# Fitting a minibinder to a strand edge of a GspE/PulE protein

The surface this binder covers, on a bacterial GspE/PulE family protein, is a stretch of β-sheet flanked by helices. An exposed strand offers backbone hydrogen bonds, the sheet beside it presents nonpolar and polar side chains, and several arginines and lysines line the rim.

Target sequence: NSASGAVTRLRDMGVESFLLSSSLAGIIAQRLVRRLCPQCRQFTPVSPQQAQMFKYHQLAVTAIGTPVGCPHCHQSGYQGRMAIHEMMVVTPELRAAIHENVDEQALERLVRQQHNALIKNGLQKVISGDTSWDEVMRVASVTLESE

Starting binder, 71 residues: MIFLDDDVEETAFALLPPFSQNGKDDLFTDKGFRKIGKIIYARYKDYLDVSEEEYVEDFIKFMREVIKNNQ

Computed backbone of the complex, before any changes:
Amino acid sequence: NSASGAVTRLRDMGVESFLLSSSLAGIIAQRLVRRLCPQCRQFTPVSPQQAQMFKYHQLAVTAIGTPVGCPHCHQSGYQGRMAIHEMMVVTPELRAAIHENVDEQALERLVRQQHNALIKNGLQKVISGDTSWDEVMRVASVTLESE
Amino acid sequence: MIFLDDDVEETAFALLPPFSQNGKDDLFTDKGFRKIGKIIYARYKDYLDVSEEEYVEDFIKFMREVIKNNQ
């Protein structure tokens, strides 16, 4: 259910390749993550592994929000849900690849080069304390460098 | 806009005309982003615990970053 996989799904639904290559402007993917409980969340220093991931995505951070658990959240550490997003922009290179019906893996490599990945958008919300590291890692698509 | 999902927790949206009469010009404006954000919010609001304004402002911020990254 990545943005690149959506091209394949559009073809499977009967959208002609010509229409896709000529008209598709982009694909937005959305995932729901739990929101940290504002009553009990705590900001804790990032681990060395977390620091490396934030640095890779060019995000400055020293501490991130973490769940705790309290009566307001029924001890879960979370209240409610919010969205995080990724985007595939149909560039001339991607348009050509779609027209030539390249496989999903090739599309994924081209999309990854755009740096609009779900994990980066999610990590910005981890810095702000809106959601947690664990929630973002749960929904984020695997990248070659983040495993 | 075409909605590609059966699962509200994992969705994808294809952006096609008519959002732009000259290709993608109207799509990549704050007005276009706001319209798109409102459409998505209206569809998924029962599964989100944020206001429309909060969702749309966050979506616009994300889309501005997308434009910056693709310059």
């Amino acid at each position: 259910n990545s943005a690149s996989g959506a091209v394949t799904r559009l073809r499977d639904m009967g959208v002609e390749s010509f229409l896709l290559s000529s008209s598709l402007a982009g694909i937005i993917a959305q995932r729901l993550v739990r929101r940290l409980c504002p009553q009990c969340r705590q900001f804790t220093p990032v681990s060395p592994q977390q620091a490396q991931m934030f640095k890779y995505h060019q995000l400055a951070v020293t501490a991130i929000g973490t769940p705790v658990g309290c009566p307001h959240c029924h001890q879960s550490g979370y209240q409610g849900r919010m969205a995080i997003h990724e985007m595939m922009v149909v560039t001339p290179e991607l348009r050509a690849a779609i027209h030539e019906n390249v496989d999903e893996q090739a599309l994924e490599r081209l999309v990854r080069q755009q740096h609009n990945a779900l994990i980066k958008n999610g990590l910005q919300k981890v810095i702000s304390g809106d959601t947690s590291w664990d929630e973002v890692m749960r929904v984020a698509s695997v990248t070659l460098e983040s495993e | 806009m075409i909605f590609l999902d059966d699962d509200v927790e994992e969705t994808a949206f294809a952006l096609l005309p008519p959002f732009s009469q000259n290709g993608k010009d109207d799509l990549f404006t704050d007005k276009g982003f706001r319209k798109i954000g409102k459409i998505i919010y209206a569809r998924y609001k029962d599964y989100l615990d944020v206001s429309e304004e909060e969702y749309v402002e966050d979506f616009i911020k994300f889309m501005r970053e997308v434009i910056k990254n693709n310059q």

The binder's second strand pairs with the target's exposed strand from A25 to Q30, while its second helix lies across the target's H85, M87 and N121. All structures and outcomes here come from prediction rather than measurement, so real binding may differ. Each variant is made from, and compared with, the best design so far, called the reference. Mutations always refer to the binder.

## I2->Y and Y55->T

I2, in the first strand, has no steady target contact. Y55, in the second helix, hydrogen-bonds to the target's Q30 and H85 and rests against H85. With both mutations, the modelled interaction gets weaker, and the starting design remains the reference.

Neither new residue holds a contact, and the binder's F59 also loses H85. Threonine is probably too short to replace the tyrosine ring and hydroxyl, although I2->Y may share the blame.

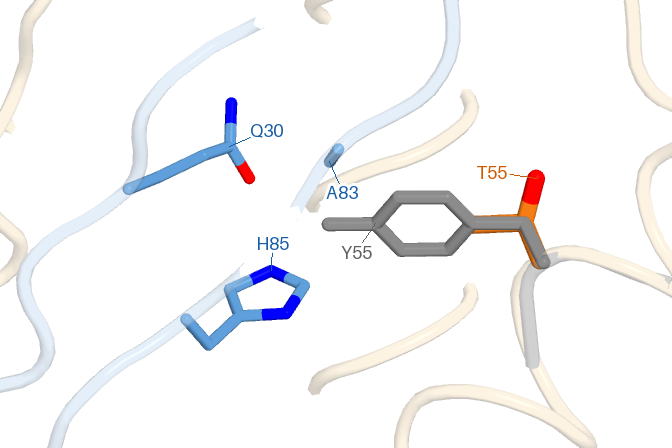
Y55->T beside the target's Q30, A83 and H85, with the old side chain in gray, the new one in orange and target residues in blue. Throughout, dashed lines are the polar contacts of just the one model drawn; a bond that most other predictions lack is treated as absent in the text.

## E9->D

E9, in the loop before the second strand, forms a salt bridge with the target's R81. Shortening it leaves the modelled interaction about the same, so the reference stays. Aspartate still pairs with R81, which suggests that either acid can reach.

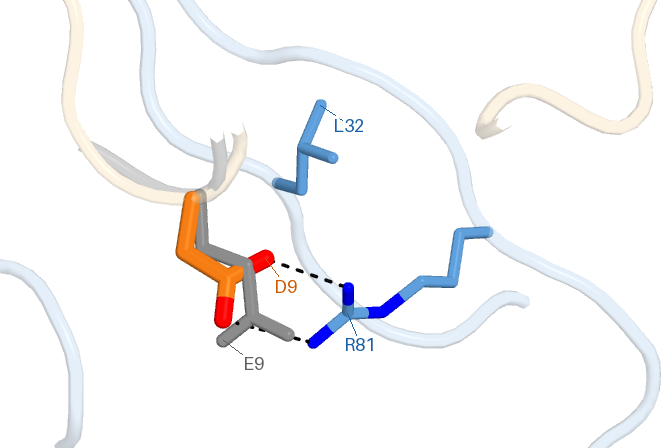
E9->D with the target's L32 and R81.

## V8->I

The loop residue V8 only grazes the target's L32. The isoleucine variant performs on a par with the reference in silico and is not kept. It brushes both L32 and R81 on the target, apparently burying little extra surface.

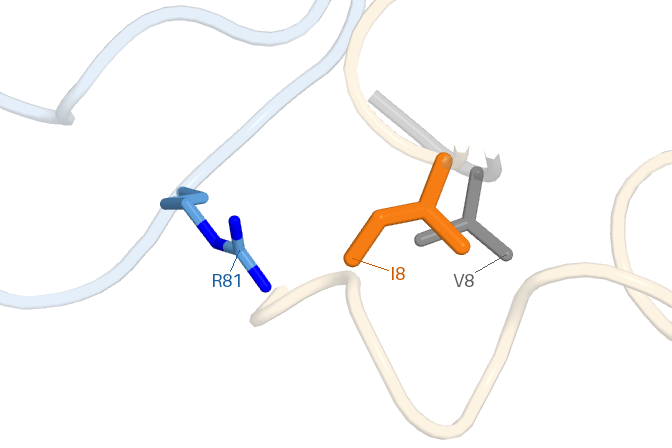
V8->I near the target's R81.

## E10->N and N70->D

E10, in the second strand, lies against the target's N1 and R31, with a hydrogen bond to the first and a salt bridge to the second. N70, near the binder's C-terminus, contacts the target's V89 and hydrogen-bonds to N116. The pair brings no predicted gain or loss and is set aside.

N10 hydrogen-bonds to R31, while D70 merely skims the target's V89 and T91. Elsewhere, the binder's D6 gains a salt bridge to the target's R9, and its E65 loses one to K120. These exchanges may offset each other.

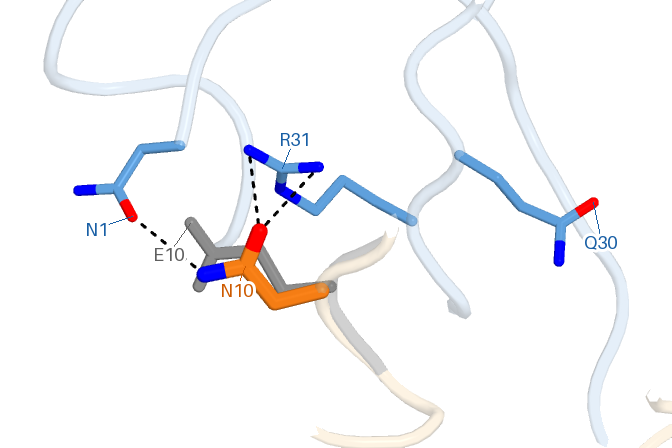
E10->N with the target's N1, Q30 and R31.

## F59->N and N69->H

Both positions lie in the second helix. F59 rests on the target's I28 and H85, and N69 hydrogen-bonds to the target's N116 and the backbone of H115. The calculation disfavors this variant, and the reference holds.

N59 hardly reaches H85, whereas H69 finds the target's Q114 backbone and leans on H115. The binder's M63 shifts from the target's M87 to I28. A small amide is probably a poor cover for the patch beneath the phenyl ring, but the two mutations are not separated.

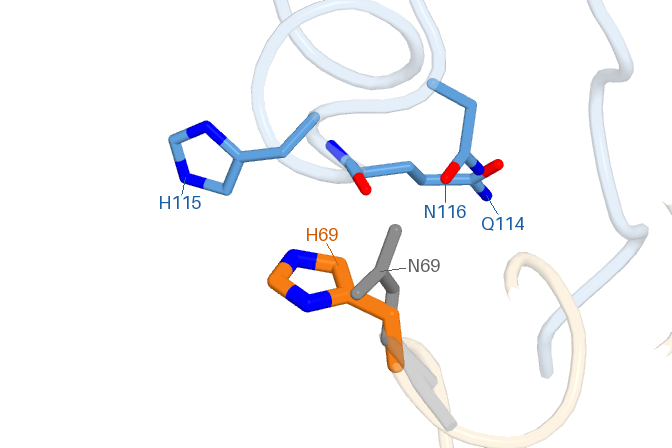
N69->H with the target's Q114, H115 and N116.

## I36->K

I36 sits in the first helix and makes no steady contact with the target. Lysine here causes a large predicted loss and is discarded.

The variant has no reliably placed binding pose, so its contacts cannot explain the result. One possibility is that the isoleucine supports the binder's fold or lies where a charge would be buried on binding.

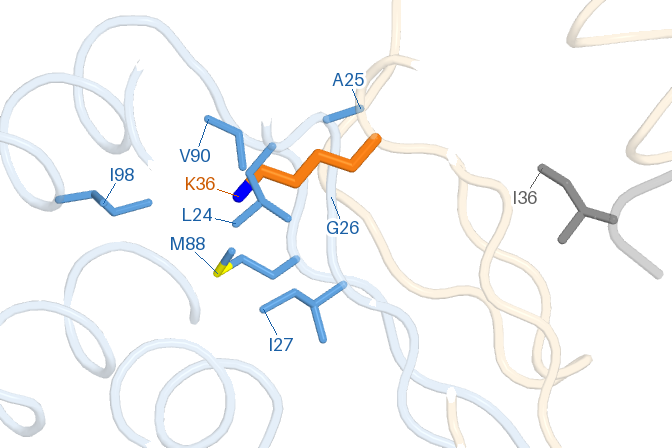
I36->K laid onto the reference pose, with the target's L24 to I27, M88, V90 and I98.

## D5->K and N70->I

The loop residue D5 lies at the edge of contact with the target's R9, and N70 touches the target's V89 and hydrogen-bonds to N116. By the score, the double variant is level with the reference, which stays.

K5 makes no lasting contact. I70 gives up the hydrogen bond and settles against the target's V89 and Q114. Both peripheral sites seem to tolerate quite different chemistry.

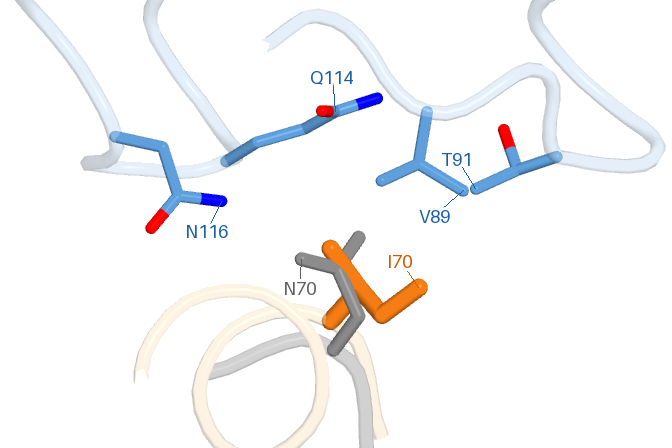
N70->I with the target's V89, T91, Q114 and N116.

## V8->A

Here V8, with its glancing contact to the target's L32, is made smaller. The calculation shows no preference, and valine remains. Alanine brushes L32 too. With larger and smaller residues both neutral, this side chain probably contributes little.

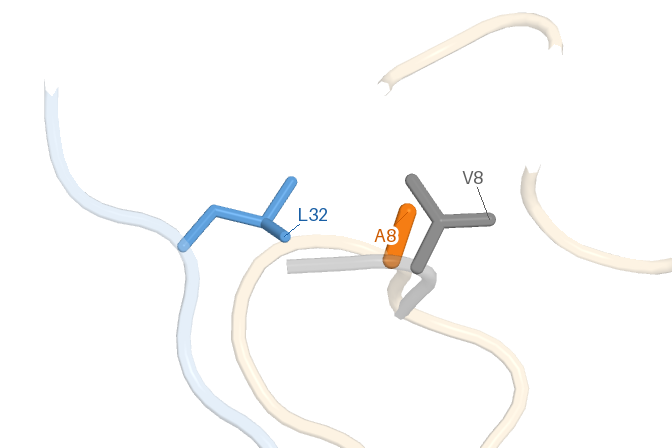
V8->A beside the target's L32.

## E10->Q

This mutation removes the charge from E10, which hydrogen-bonds to the target's N1 and forms a salt bridge with R31. The modelled interaction is essentially unchanged, and the reference is retained.

Glutamine keeps the bond to N1 and still lies along R31. The salt bridge appears dispensable, perhaps because water competes for exposed charges.

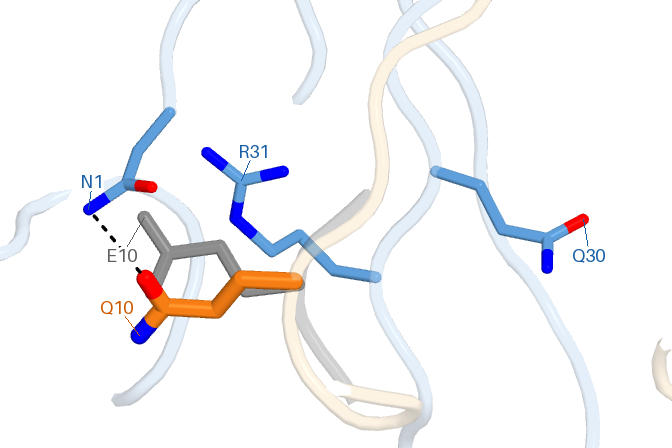
E10->Q with the target's N1, Q30 and R31.

## N69->D

N69 hydrogen-bonds to the target's H115 backbone and N116. The aspartate variant matches the reference in silico and is not adopted.

D69 loses both bonds and only just reaches the target's K120. Those bonds therefore seem to matter little, which points toward F59->N as the likelier cause of the earlier predicted loss.

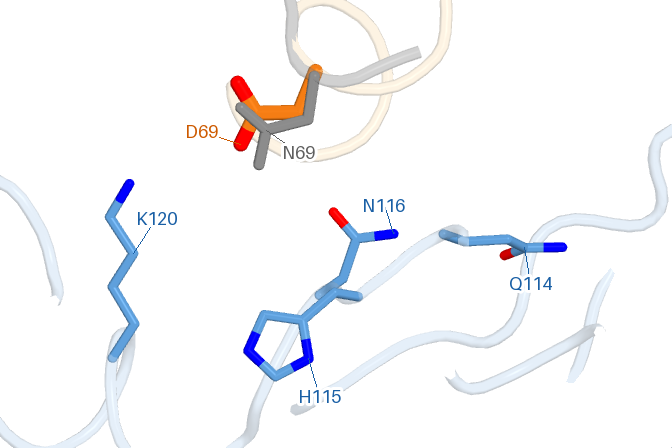
N69->D with the target's Q114, H115, N116 and K120.

## P17->G and N69->E

P17, just past the second strand, rests on the target's S23, while N69 bonds to the target's H115 and N116. Changing both yields no net predicted change, so neither mutation is carried forward.

Unlike proline, glycine has a backbone NH, and G17 forms a backbone hydrogen bond with S23. E69 makes a salt bridge with the target's K120, but the binder's E65 loses its own, so the lysine merely changes partners.

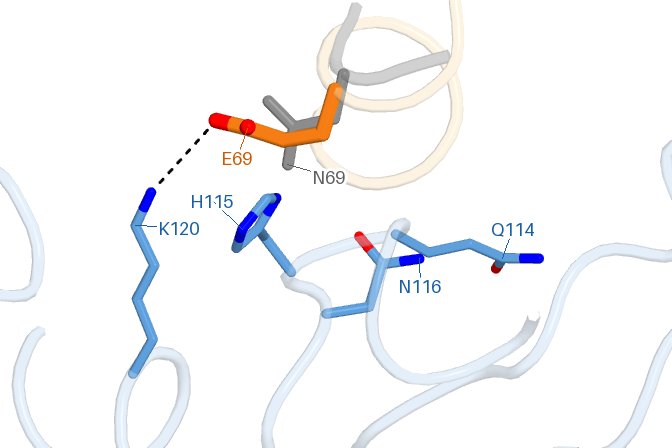
N69->E with the target's Q114, H115, N116 and K120.

## F13->I

F13, in the middle of the second strand, pairs through its backbone with the target's I28, and its ring lies on the target's I28 and Q30. The isoleucine variant outperforms the reference in silico and takes its place.

I13 keeps the backbone pairing but shows less side-chain contact, so added packing does not explain the result. A β-branched residue favors strand geometry and may steady the pairing, or it may fit more easily than the bulky ring.

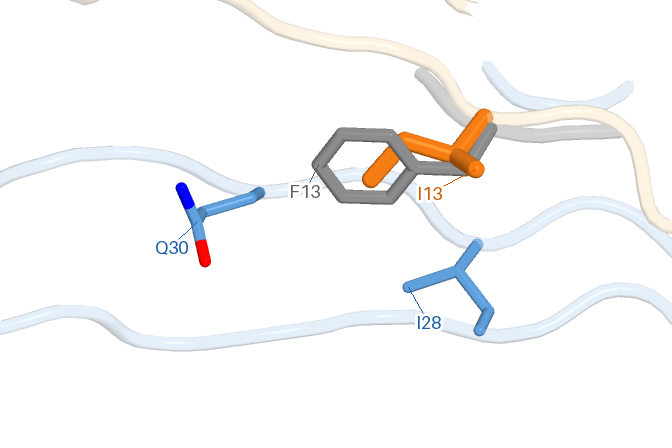
F13->I with the target's I28 and Q30.

## P17->V and F62->T

P17 lies against the target's S23. F62, in the second helix, spreads over the target's H85, E86, M87 and N121. With these mutations the modelled interaction gets stronger, and both join I13 in the new reference.

V17 forms a backbone hydrogen bond with S23. T62 stays against H85 and N121 and adds a hydrogen bond to N121. The binder's F33 and I67 now reach the target's M87, possibly because the large ring is gone, and its I13 meets the target's I28. Neither mutation can be credited alone, and the S23 bond also appeared with G17 in a variant with no predicted gain.

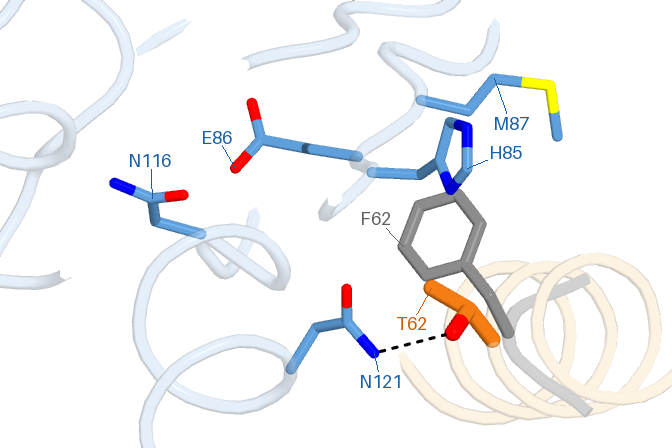
F62->T with the target's H85, E86, M87, N116 and N121.

## T11->R

T11, in the second strand, pairs backbone to backbone with the target's Q30. The arginine variant is inferior by the score and is dropped.

The pairing survives, so the contacts offer no direct explanation. Arginine lacks threonine's strand-favoring branch and brings a positive charge near the target's R31, and either could be costly.

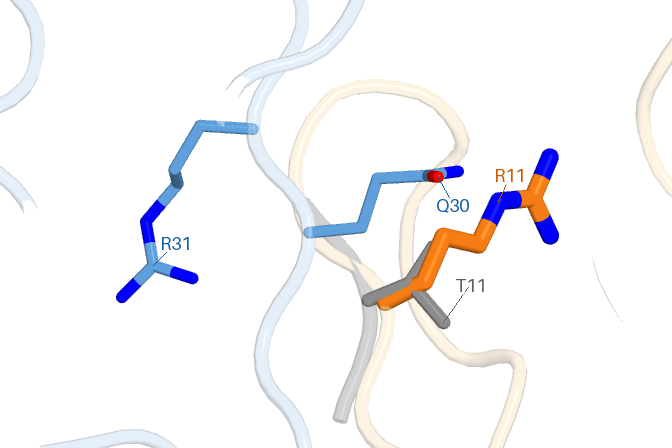
T11->R with the target's Q30 and R31.

## Y44->F and Y47->F

Two tyrosines in the first helix lose their hydroxyls. Y44 makes marginal contact with the target's Q30, and Y47 uses its backbone to hydrogen-bond to the target's R81. The calculation treats variant and reference alike, so the tyrosines stay. The phenylalanines reproduce both contacts, suggesting that neither hydroxyl is needed.

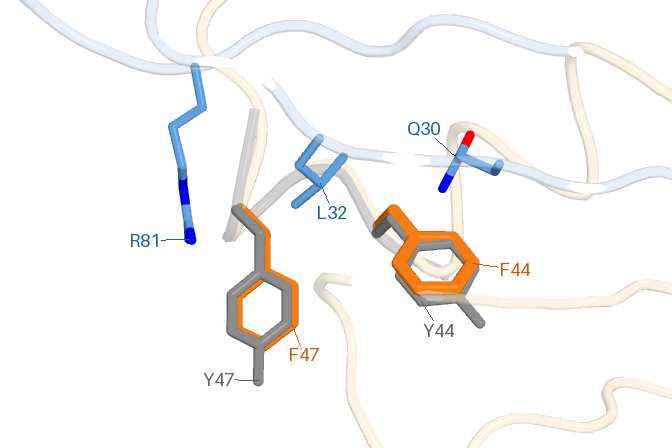
Y47->F and Y44->F with the target's Q30, L32 and R81.

## F19->K

The loop residue F19 rests on the target's L19 and S22. Lysine produces no appreciable predicted change and is not kept. It retains only a faint contact with S22, so the ring's packing at this edge seems to add little.

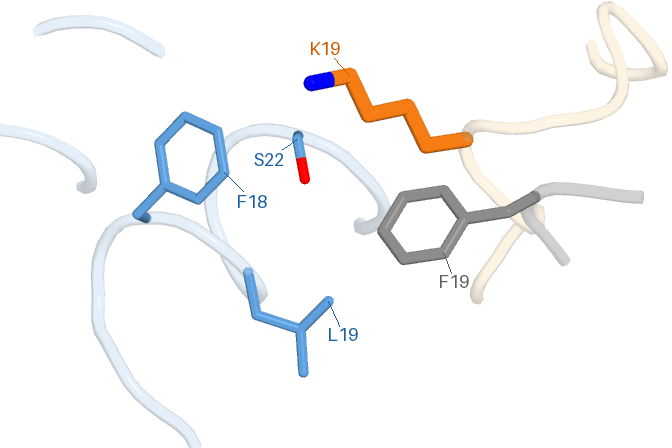
F19->K with the target's F18, L19 and S22.

## L15->F and L48->I

L15, in the second strand, pairs with the backbone of the target's A25 and G26 and lies against G26 and I28. L48, in the loop between the helices, contacts the target's M82 and A83. This variant underperforms in silico, leaving the reference unchanged.

F15 keeps the pairing and touches I28, but no longer sits on G26, and the binder's I13 loses contact with I28. I48 trades its partners for the target's L32. Both replacements are hydrophobic, so shape is the likely problem, at one site or both.

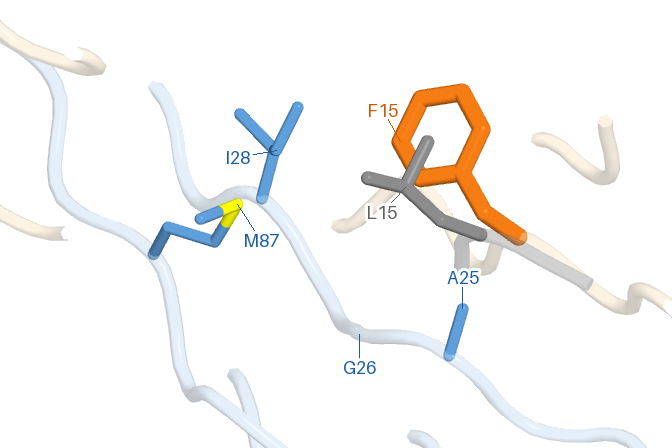
L15->F with the target's A25, G26, I28 and M87.

## L16->M

L16 ends the second strand and lies on the target's S23 and L24. Methionine leaves the modelled interaction much as it was, and leucine stays. M16 touches the same two residues, as might be expected of a flexible nonpolar side chain of similar size.

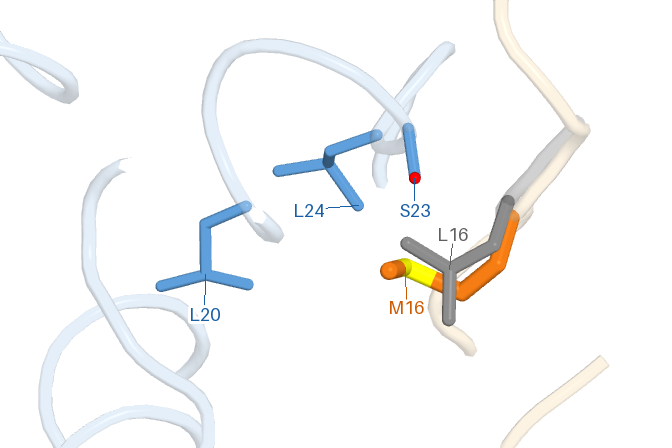
L16->M with the target's L20, S23 and L24.

## I67->L

I67, late in the second helix, sits against the target's M87. The leucine variant is comparable by the score and does not replace the reference. L67 touches the target's M87 and V89 only lightly, so close packing from this position seems optional.

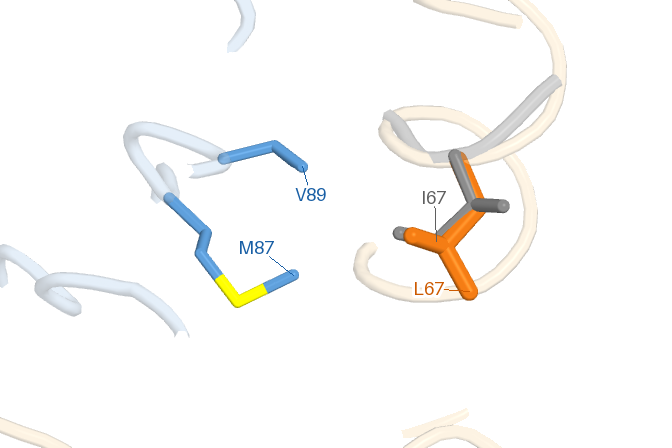
I67->L with the target's M87 and V89.

## The resulting design

The best design carries F13->I, P17->V and F62->T. It outperforms the starting binder in silico, and its interface is predicted with confidence.

Final sequence: MIFLDDDVEETAIALLVPFSQNGKDDLFTDKGFRKIGKIIYARYKDYLDVSEEEYVEDFIKTMREVIKNNQ

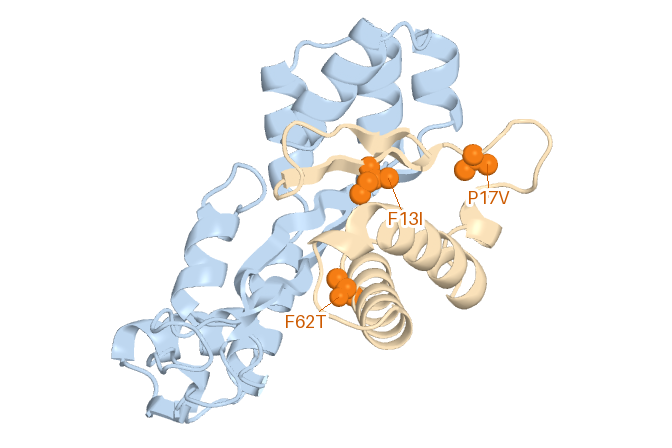
The final complex, with the target in pale blue, the binder in pale orange and the side chains that differ from the start as orange spheres.

## What this target wants from a binder

The predictions favor a binder strand that pairs with the target's backbone from S23 to Q30, through binder positions 11, 13, 15 and 17. Compact β-branched residues suit it: threonine over arginine at 11 and isoleucine over phenylalanine at 13. Valine at 17, which frees a backbone NH, is favored together with threonine at 62, which hydrogen-bonds to the target's N121.

On the neighboring sheet, the preferred design keeps Y55 against the target's Q30 and H85, F59 over I28 and H85, and nonpolar side chains around M87. It also keeps leucines at binder positions 15 and 48, fitted to the target's G26 and M82 respectively. The evidence for Y55, F59 and both leucines comes from paired mutations and is less certain.

Acidic binder residues meet the target's R9, R31, R81, K120 and K125, but the rim is forgiving where tested, and binder positions 8, 10, 19, 69 and 70 accept changes with little predicted effect. The calculation argues against small polar replacements for the binder's aromatics at 55 and 59, against arginine at 11, and most strongly against lysine at 36, even though the isoleucine there has no steady contact with the target.